# Changing a nanobody at its target interface

The target is a glyoxalase/bleomycin resistance protein/dioxygenase superfamily protein from Roseovarius tolerans.

Target sequence: MLTFDPEQFRFHHIGVACRRIECEQRGWAALGYAPEGARFEDPLQGVAGIFMKGSGPRVELLEELPGSETLTPFLEVGTKMYHQAFEVPDLDRGMAHLQHYRAKALSPPKPAVAFGGRRVVFLMLPTRLIAELIEME

Starting nanobody (VHH), numbered sequentially along the chain: EVQLVESGGGLVQAGGSLRLSCVASGITESIDVLAWYRQPPGNERDWVATIFQGLTMYADSVKGRFTVSRDNAKNTLYLQMNSLEPEDTATYYCWDLFDEIWGQGTLVTVSS

Predicted complex (target, then binder):
């Protein structure tokens, strides 16, 4: 049994697939959301993004960089909110915990521009929900 | 029960191309997330690519050179390998993530 406490998964954001961030922002602004920080680009993930904060969960609006198809599967079927992200104090232990419950990493951990180079990893739960773990500093 | 069988490996010169196949048999309706791994001689298995429906992900070392695809009618996963380098020499394995089933592997040797 891993000694990882599930309460150490600290909610960070819901990932939102967008065709264009600018258009998506207007919808979120109507719900009282405002941008949080600057637009970023992450060539390793193939996306550009911006966070928005409001009275509900933080969202990360994401659009594809030119030549990227990272979000295409979600955009084609109309899946908007395609992942939930959590910060964890220890990425390897957080991964091991979820894998004990049969989650599968879709790829190895890699650094993310959105988090100043902190490592992230995407896992798929047995129900096909996509979870992102973000390594804390 | 699902079984995975890889084929298409062989000897190829650097700069060349190969297409690997992974044929699934048995109760294949449960197969939805598939991956390619490779094991260089004397080393651990390294992740190469994952496919789930239209979602494809690649290791940085192969991005732009390798393409994963799937033919659901034939229950077959493909790996198109272009611009091969000697460092691509490995046994290539097909992996069914959620059934946790490996294929037997197919050897790719890239000569300089």
């Amino acid at each position: 049994m891993l000694t990882f406490d599930p309460e150490q998964f600290r909610f960070h954001h819901i990932g939102v697939a967008c065709r264009r961030i600018e258009c998506e922002q207007r919808g979120w602004a109507a719900l009282g959301y405002a941008p949080e920080g600057a637009r970023f680009e992450d060539p390793l993930q193939g996306v550009a993004g911006i966070f928005m904060k409001g009275s509900g969960p933080r969202v990360e609006l994401l659009e594809e960089l030119p030549g990227s198809e990272t979000l295409t599967p979600f955009l084609e079927v109309g899946t908007k909110m395609y992942h939930q992200a959590f910060e964890v104090p220890d990425l390897d232990r957080g991964m091991a915990h979820l894998q004990h419950y049969r989650a599968k990493a879709l790829s190895p951990p890699k650094p993310a521009v959105a988090f100043g180079g902190r490592r992230v990893v995407f896992l798929m739960l047995p129900t096909r929900l996509i979870a992102e773990l973000i390594e804390m500093e | 029960e699902v079984q995975l069988v890889e084929s298409g490996g062989g000897l190829v010169q650097a700069g060349g191309s190969l297409r690997l196949s992974c044929v699934a048999s048995g109760i294949t309706e449960s197969i939805d997330v598939l991956a390619w791994y490779r094991q260089p001689p004397g080393n651990e298995r390294d992740w190469v690519a994952t496919i789930f429906q239209g979602l494809t992900m690649y290791a940085d070392s192969v991005k732009g050179r390798f393409t994963v695809s799937r033919d659901n009618a034939k229950n077959t996963l493909y790996l198109q390998m272009n611009s091969l380098e000697p460092e691509d020499t490995a046994t290539y394995y097909c992996w069914d993530l959620f059934d946790e089933i490996w294929g037997q592997g197919t050897l790719v040797t890239v000569s300089s």

All structures here, and all verdicts on whether a change helps binding, are computed rather than measured.

1. Binder D32, in CDR1, forms a salt bridge with target R128. Where does the D32G variant land relative to the starting design? Prediction: Far below it. The variant cannot be placed reliably on the target. Glycine removes the negative charge and loosens the backbone, and either could explain the loss.

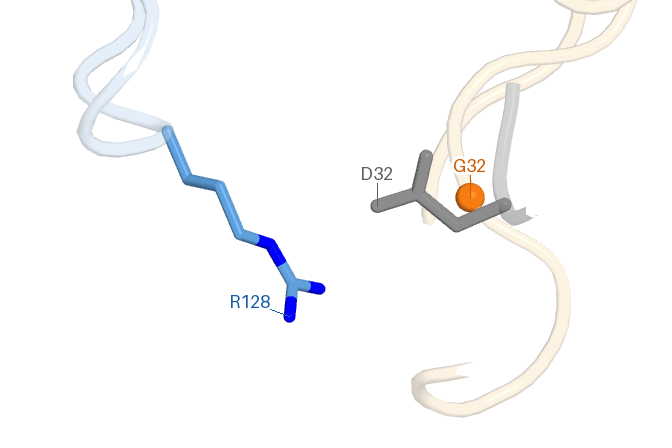
D32G beside target R128, with the old side chain gray, the new residue orange and target residues blue. Throughout, dashed lines are the polar contacts of just the one model drawn; some don't hold up in repeat predictions, and the text doesn't count them.

2. The starting design is still the current lead, with its D32 paired to target R128. If D32E were the only difference, would binding remain the same? Prediction: No, it would fall sharply. No dependable bound structure emerges. Glutamate keeps the charge but is one carbon longer, which suggests that geometry matters as well as charge.

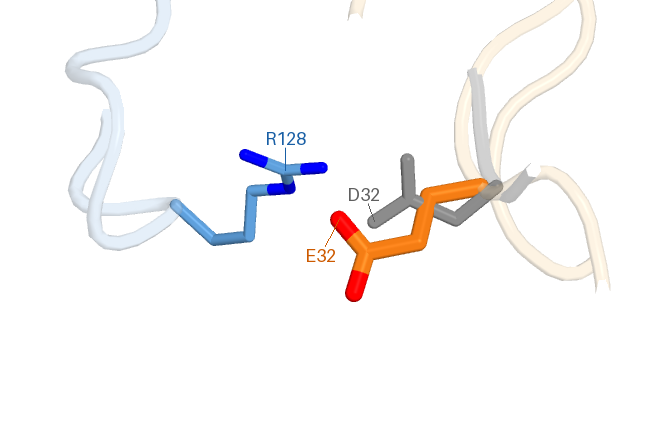
D32E laid onto the earlier design's pose, beside target R128.

3. Binder F52, in CDR2, rests on target M124. In CDR3, L97 touches target K104, and F98 lies against target K104, M124, L125, P126 and R128. Can I order F52Y, L97M and F98W together without worrying about losing binding? Prediction: No, binding likely drops steeply. The new contacts are uncertain, and this variant alone cannot show which change is responsible.

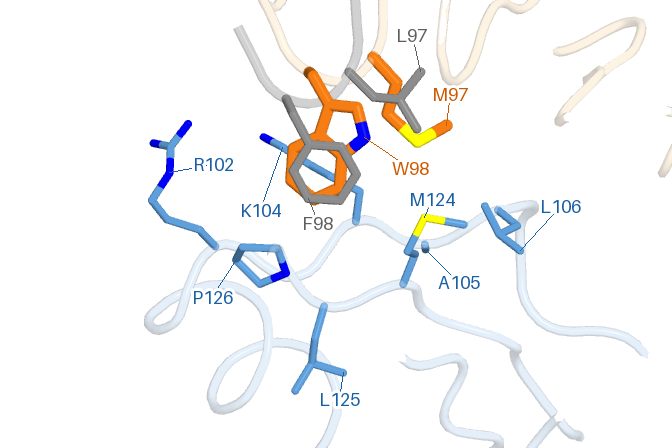
F98W and L97M near target R102, K104, M124 and P126.

4. Binder S30, in CDR1, grazes target R128, while T50, in CDR2, hydrogen-bonds to the backbone of target L106. Suppose I introduce S30T and T50P: what happens to binding? Prediction: It decreases greatly. The binder finds no convincing position. Proline lacks threonine's hydroxyl and can distort a strand, so T50P is a plausible cause, though its effect is not separated from that of S30T.

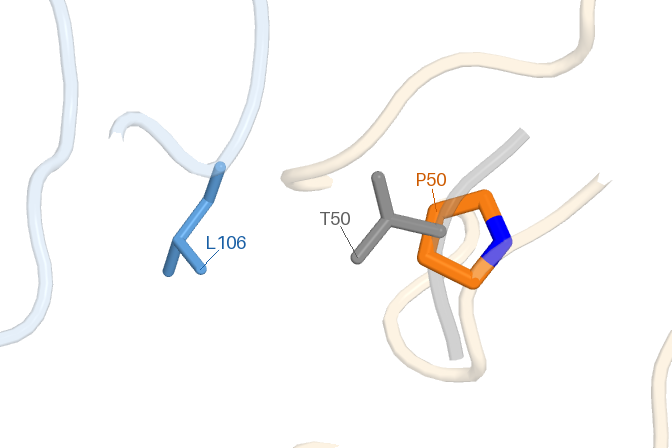
T50P beside target L106.

5. Binder F98 covers the target patch formed by K104, M124, L125, P126 and R128. Where does F98W alone land relative to the current lead? Prediction: Far below it. There is no reliable complex to inspect. The larger indole ring may fit poorly among the binder side chains that surround it in this design.

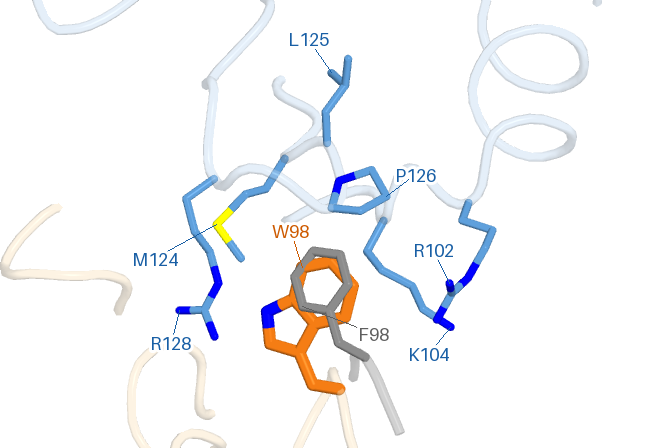
F98W among target K104, M124, L125, P126 and R128.

6. Binder L55, in CDR2, brushes target T70 and P73, and F98 sits on the patch around target M124. If L55F and F98Y were the only differences, would binding remain the same? Prediction: No, it would drop a long way. The bound arrangement is unresolved. Burying tyrosine's hydroxyl without a partner could be costly, but the added bulk at 55 may also contribute.

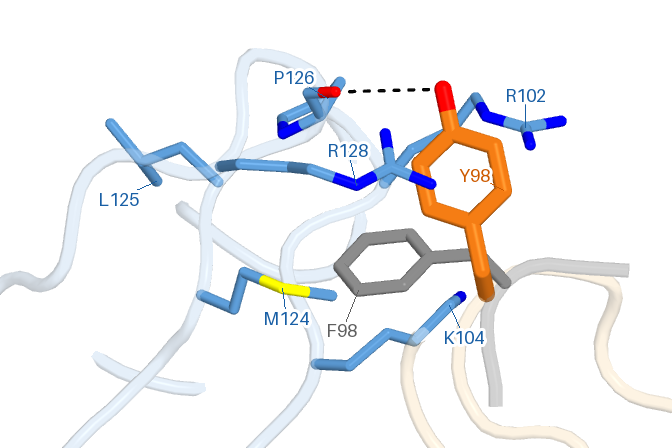
F98Y among target K104, M124, L125, P126 and R128.

7. Binder D32 offers its carboxylate to target R128. Can I order D32Y without risking binding? Prediction: No, binding likely suffers badly. No trustworthy placement is found. A bulky, neutral ring cannot form the salt bridge, and the results at 32 so far point to a preference for a short acidic side chain.

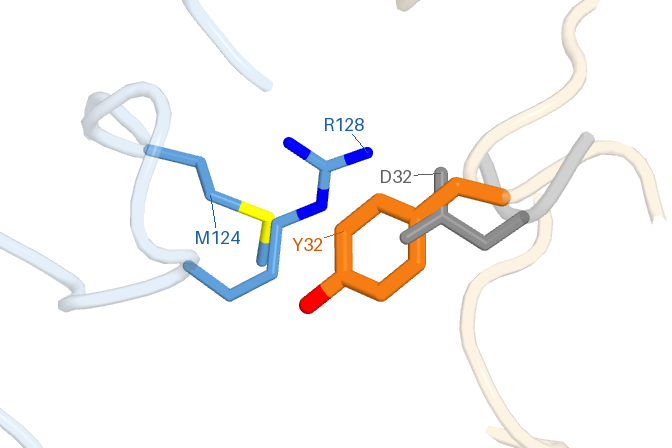
D32Y laid onto the earlier design's pose, near target M124 and R128.

8. Binder L97 leans against target K104. If I introduce L97V, what happens to binding? Prediction: It decreases. Valine's contacts cannot be assigned with confidence. Because it is shorter and branches next to the backbone, it may fail to reach the hydrocarbon stretch of the lysine.

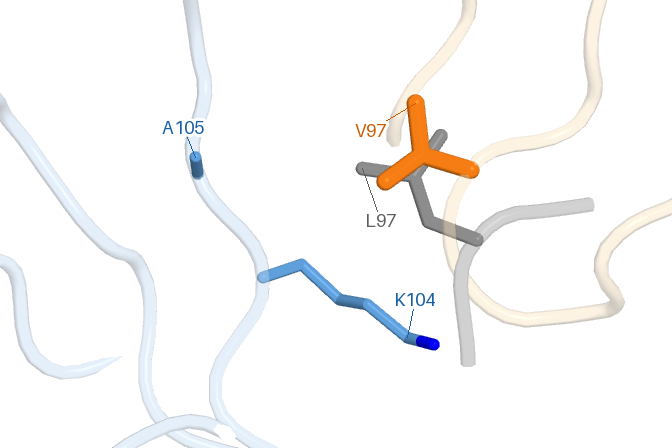
L97V beside target K104 and A105.

9. Binder E100, in CDR3, lies along target K104 and forms a salt bridge with it. Where does the E100K variant land relative to the current lead? Prediction: Far below it. Its position on the target is uncertain. The likely reason is charge reversal, which turns an attractive pair into two lysines that repel.

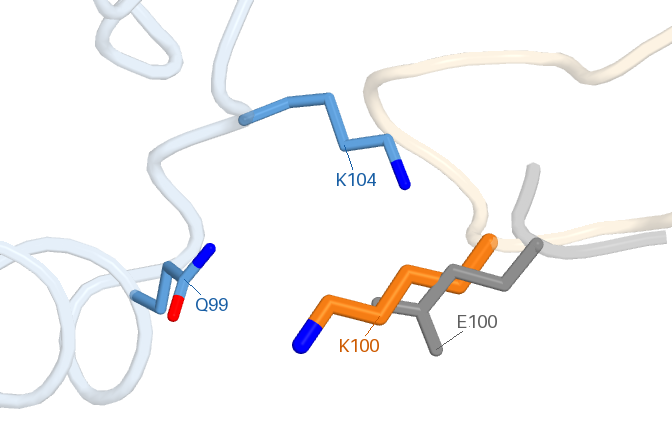
E100K near target Q99 and K104.

10. Binder M57, in CDR2, touches target L106 and S107. If M57L were the only difference, would binding remain the same? Prediction: No, it would increase, and this variant becomes the current lead. L57 keeps only the contact with target L106, which binder F52 now touches too. The branched, less flexible leucine may help a snugger hydrophobic cluster form around that target residue.

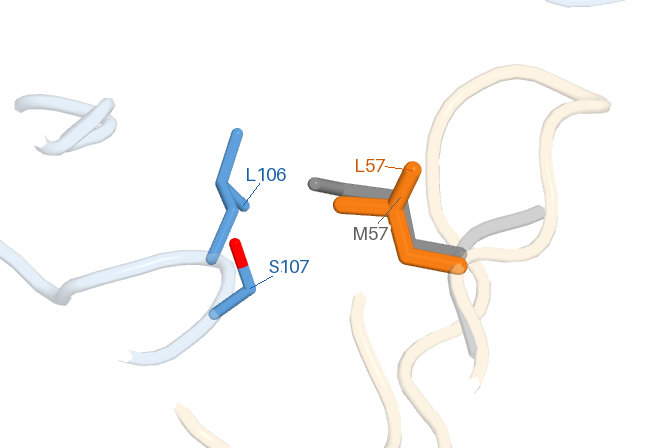
M57L beside target L106 and S107.

11. Binder F52 now rests on target L106 and M124, while G54, also in CDR2, only skims target P73. Can I order F52Y with G54R without worrying about losing binding? Prediction: Yes, binding should improve, and both changes join M57L in the current lead. R54 lies against target E76 and forms a salt bridge with it. Y52 stays on target M124 but leaves L106, and binder L55 loses its contact with target T70. The new charge pair is a plausible source of the gain, although neither change is tested alone.

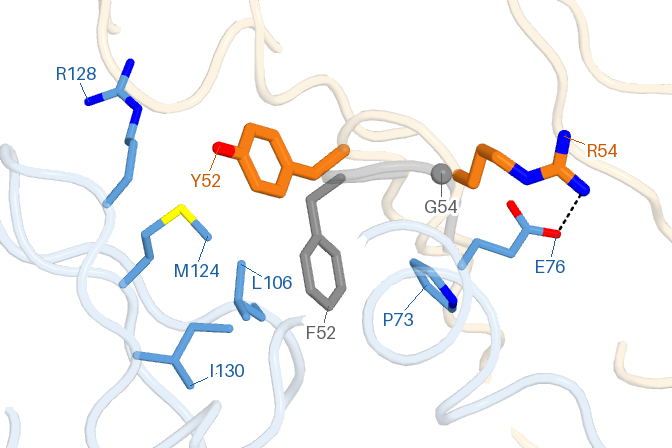
F52Y and G54R with target P73, E76, L106 and M124.

12. In the current lead, F98 makes a backbone hydrogen bond to target R102 and still covers target K104, M124, L125, P126 and R128. Suppose I introduce F98W here: what happens to binding? Prediction: It decreases sharply, so F98 stays. The variant has no well-defined bound position. The CDR2 changes are apparently not enough to accommodate the larger ring.

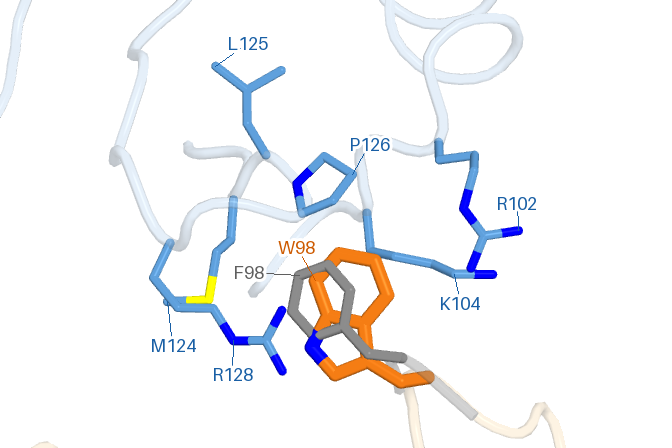
F98W with target R102, K104, M124, P126 and R128.

13. Binder D32 retains its salt bridge to target R128 in the current lead. Where does D32E land relative to that design? Prediction: Far below it. Yet E32 both touches R128 and forms the salt bridge, so the contacts do not explain the loss. The longer side chain may make the pair only at the cost of strain.

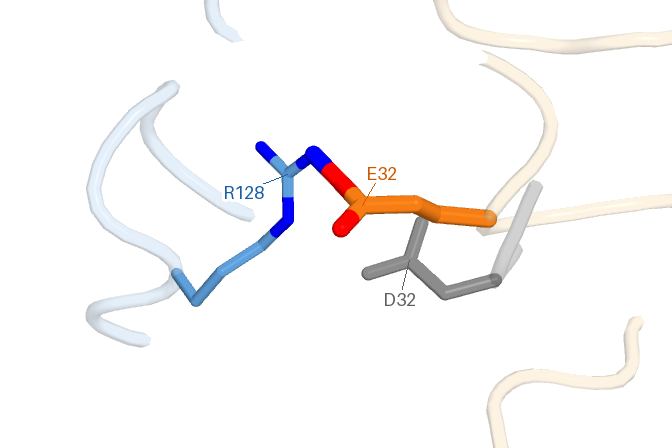
D32E beside target R128.

14. Binder V33, in CDR1, is just within reach of target L106, M124 and R128. If V33L were the only difference, would binding remain the same? Prediction: No, it would increase, and V33L is carried forward. L33 settles against target K104, L106 and M124, and binder L97 gains a backbone hydrogen bond to target K104. Leucine's extra carbon probably fills space that valine leaves open over this largely hydrophobic surface.

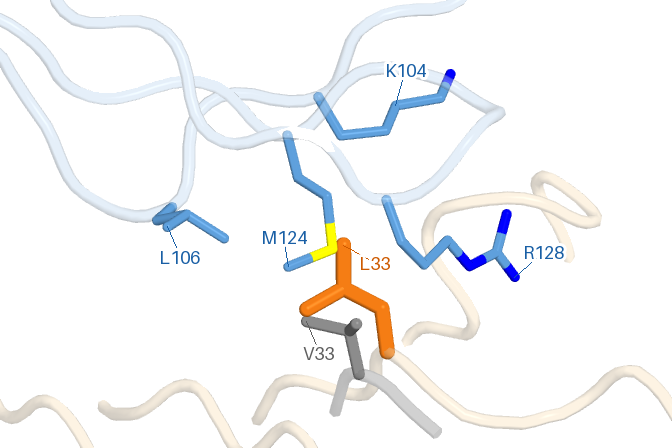
V33L among target K104, L106, M124 and R128.

15. Binder L34, in CDR1, has no lasting contact with the target. Binder L97 touches target K104 and makes a backbone hydrogen bond to it, while F98 covers its usual patch and keeps its backbone bond to target R102. Can I order L34M, L97M and F98W together without losing binding? Prediction: Yes, binding should improve, and all three enter the current lead. M97 and W98 keep their predecessors' contacts, and binder L33 loses target M124, so the contacts offer no clear explanation. L97M and F98W also appear together in variant 3, which fares much worse. The different surroundings, perhaps L33 or M34, may let tryptophan fit, but no single change can be credited.

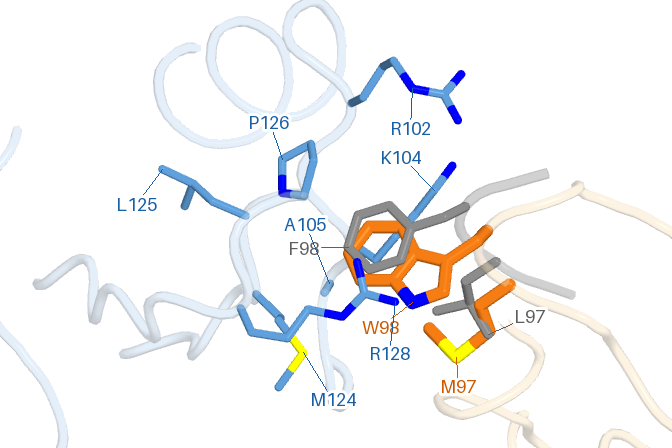
F98W and L97M with target R102, K104, M124, P126 and R128.

16. Binder D99, in CDR3, makes no consistent contact with the target. If I introduce D99R, what happens to binding? Prediction: It stays about the same, and the current lead keeps D99. R99 does not engage the target either, which probably explains why a charge reversal is tolerated here but costly at neighboring E100.

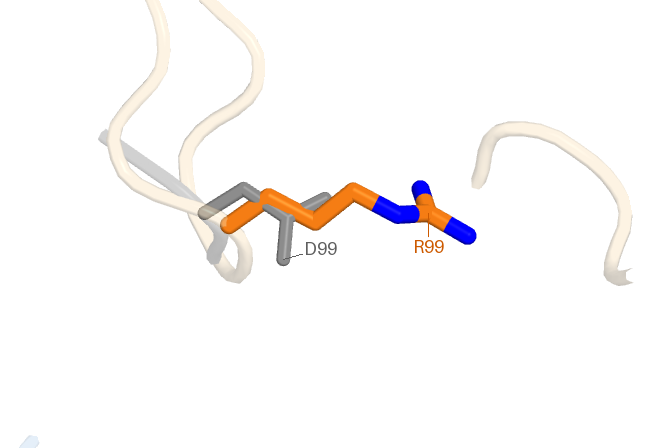
D99R, with no target residue close enough to be drawn.

The best design overall is variant 15, which carries V33L, L34M, F52Y, G54R, M57L, L97M and F98W. It is predicted to bind far better than the starting nanobody, and its interface is modelled with confidence.

Final sequence: EVQLVESGGGLVQAGGSLRLSCVASGITESIDLMAWYRQPPGNERDWVATIYQRLTLYADSVKGRFTVSRDNAKNTLYLQMNSLEPEDTATYYCWDMWDEIWGQGTLVTVSS

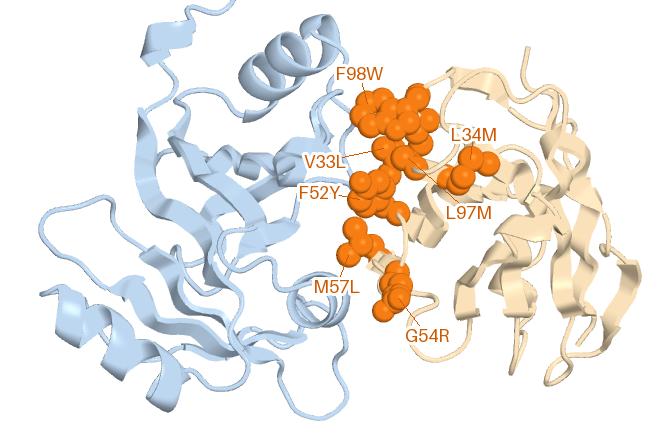
The whole final complex, with the target pale blue, the binder pale orange and side chains that differ from the start as orange spheres.

What does this target want from a binder? The predictions favor matched charges around a hydrophobic center. Binder position 32 is best served by aspartate facing target R128, and position 100 by glutamate facing target K104. Arginine at binder 54, introduced alongside Y52, adds a pairing with target E76 on a helix.

In the center, the predictions favor leucines at binder 33 and 57 against target L106, an aromatic ring at 52 against target M124, and leucine or methionine at 97 along target K104. Binder 98 spreads an aromatic ring across target K104, M124, L125, P126 and R128. Phenylalanine suits the earlier designs, while tryptophan is favored only in the final combination.

The final model also has binder W47 against target S107 and P108, and binder L55 against target P73. Hydrogen bonds run from binder S30 to target R128, and from binder T50 and K63 to the backbones of target L106 and L44, respectively. None of these positions is tested alone.

The predictions argue against replacing binder D32, even with glutamate, reversing the charge at 100, or shortening 97 to valine. T50P and F98Y are also suspect, though each appears only with a second change. Enlarging a side chain that barely reaches the target can pay off, but added bulk at an already well-packed position needs to be judged together with its neighbors.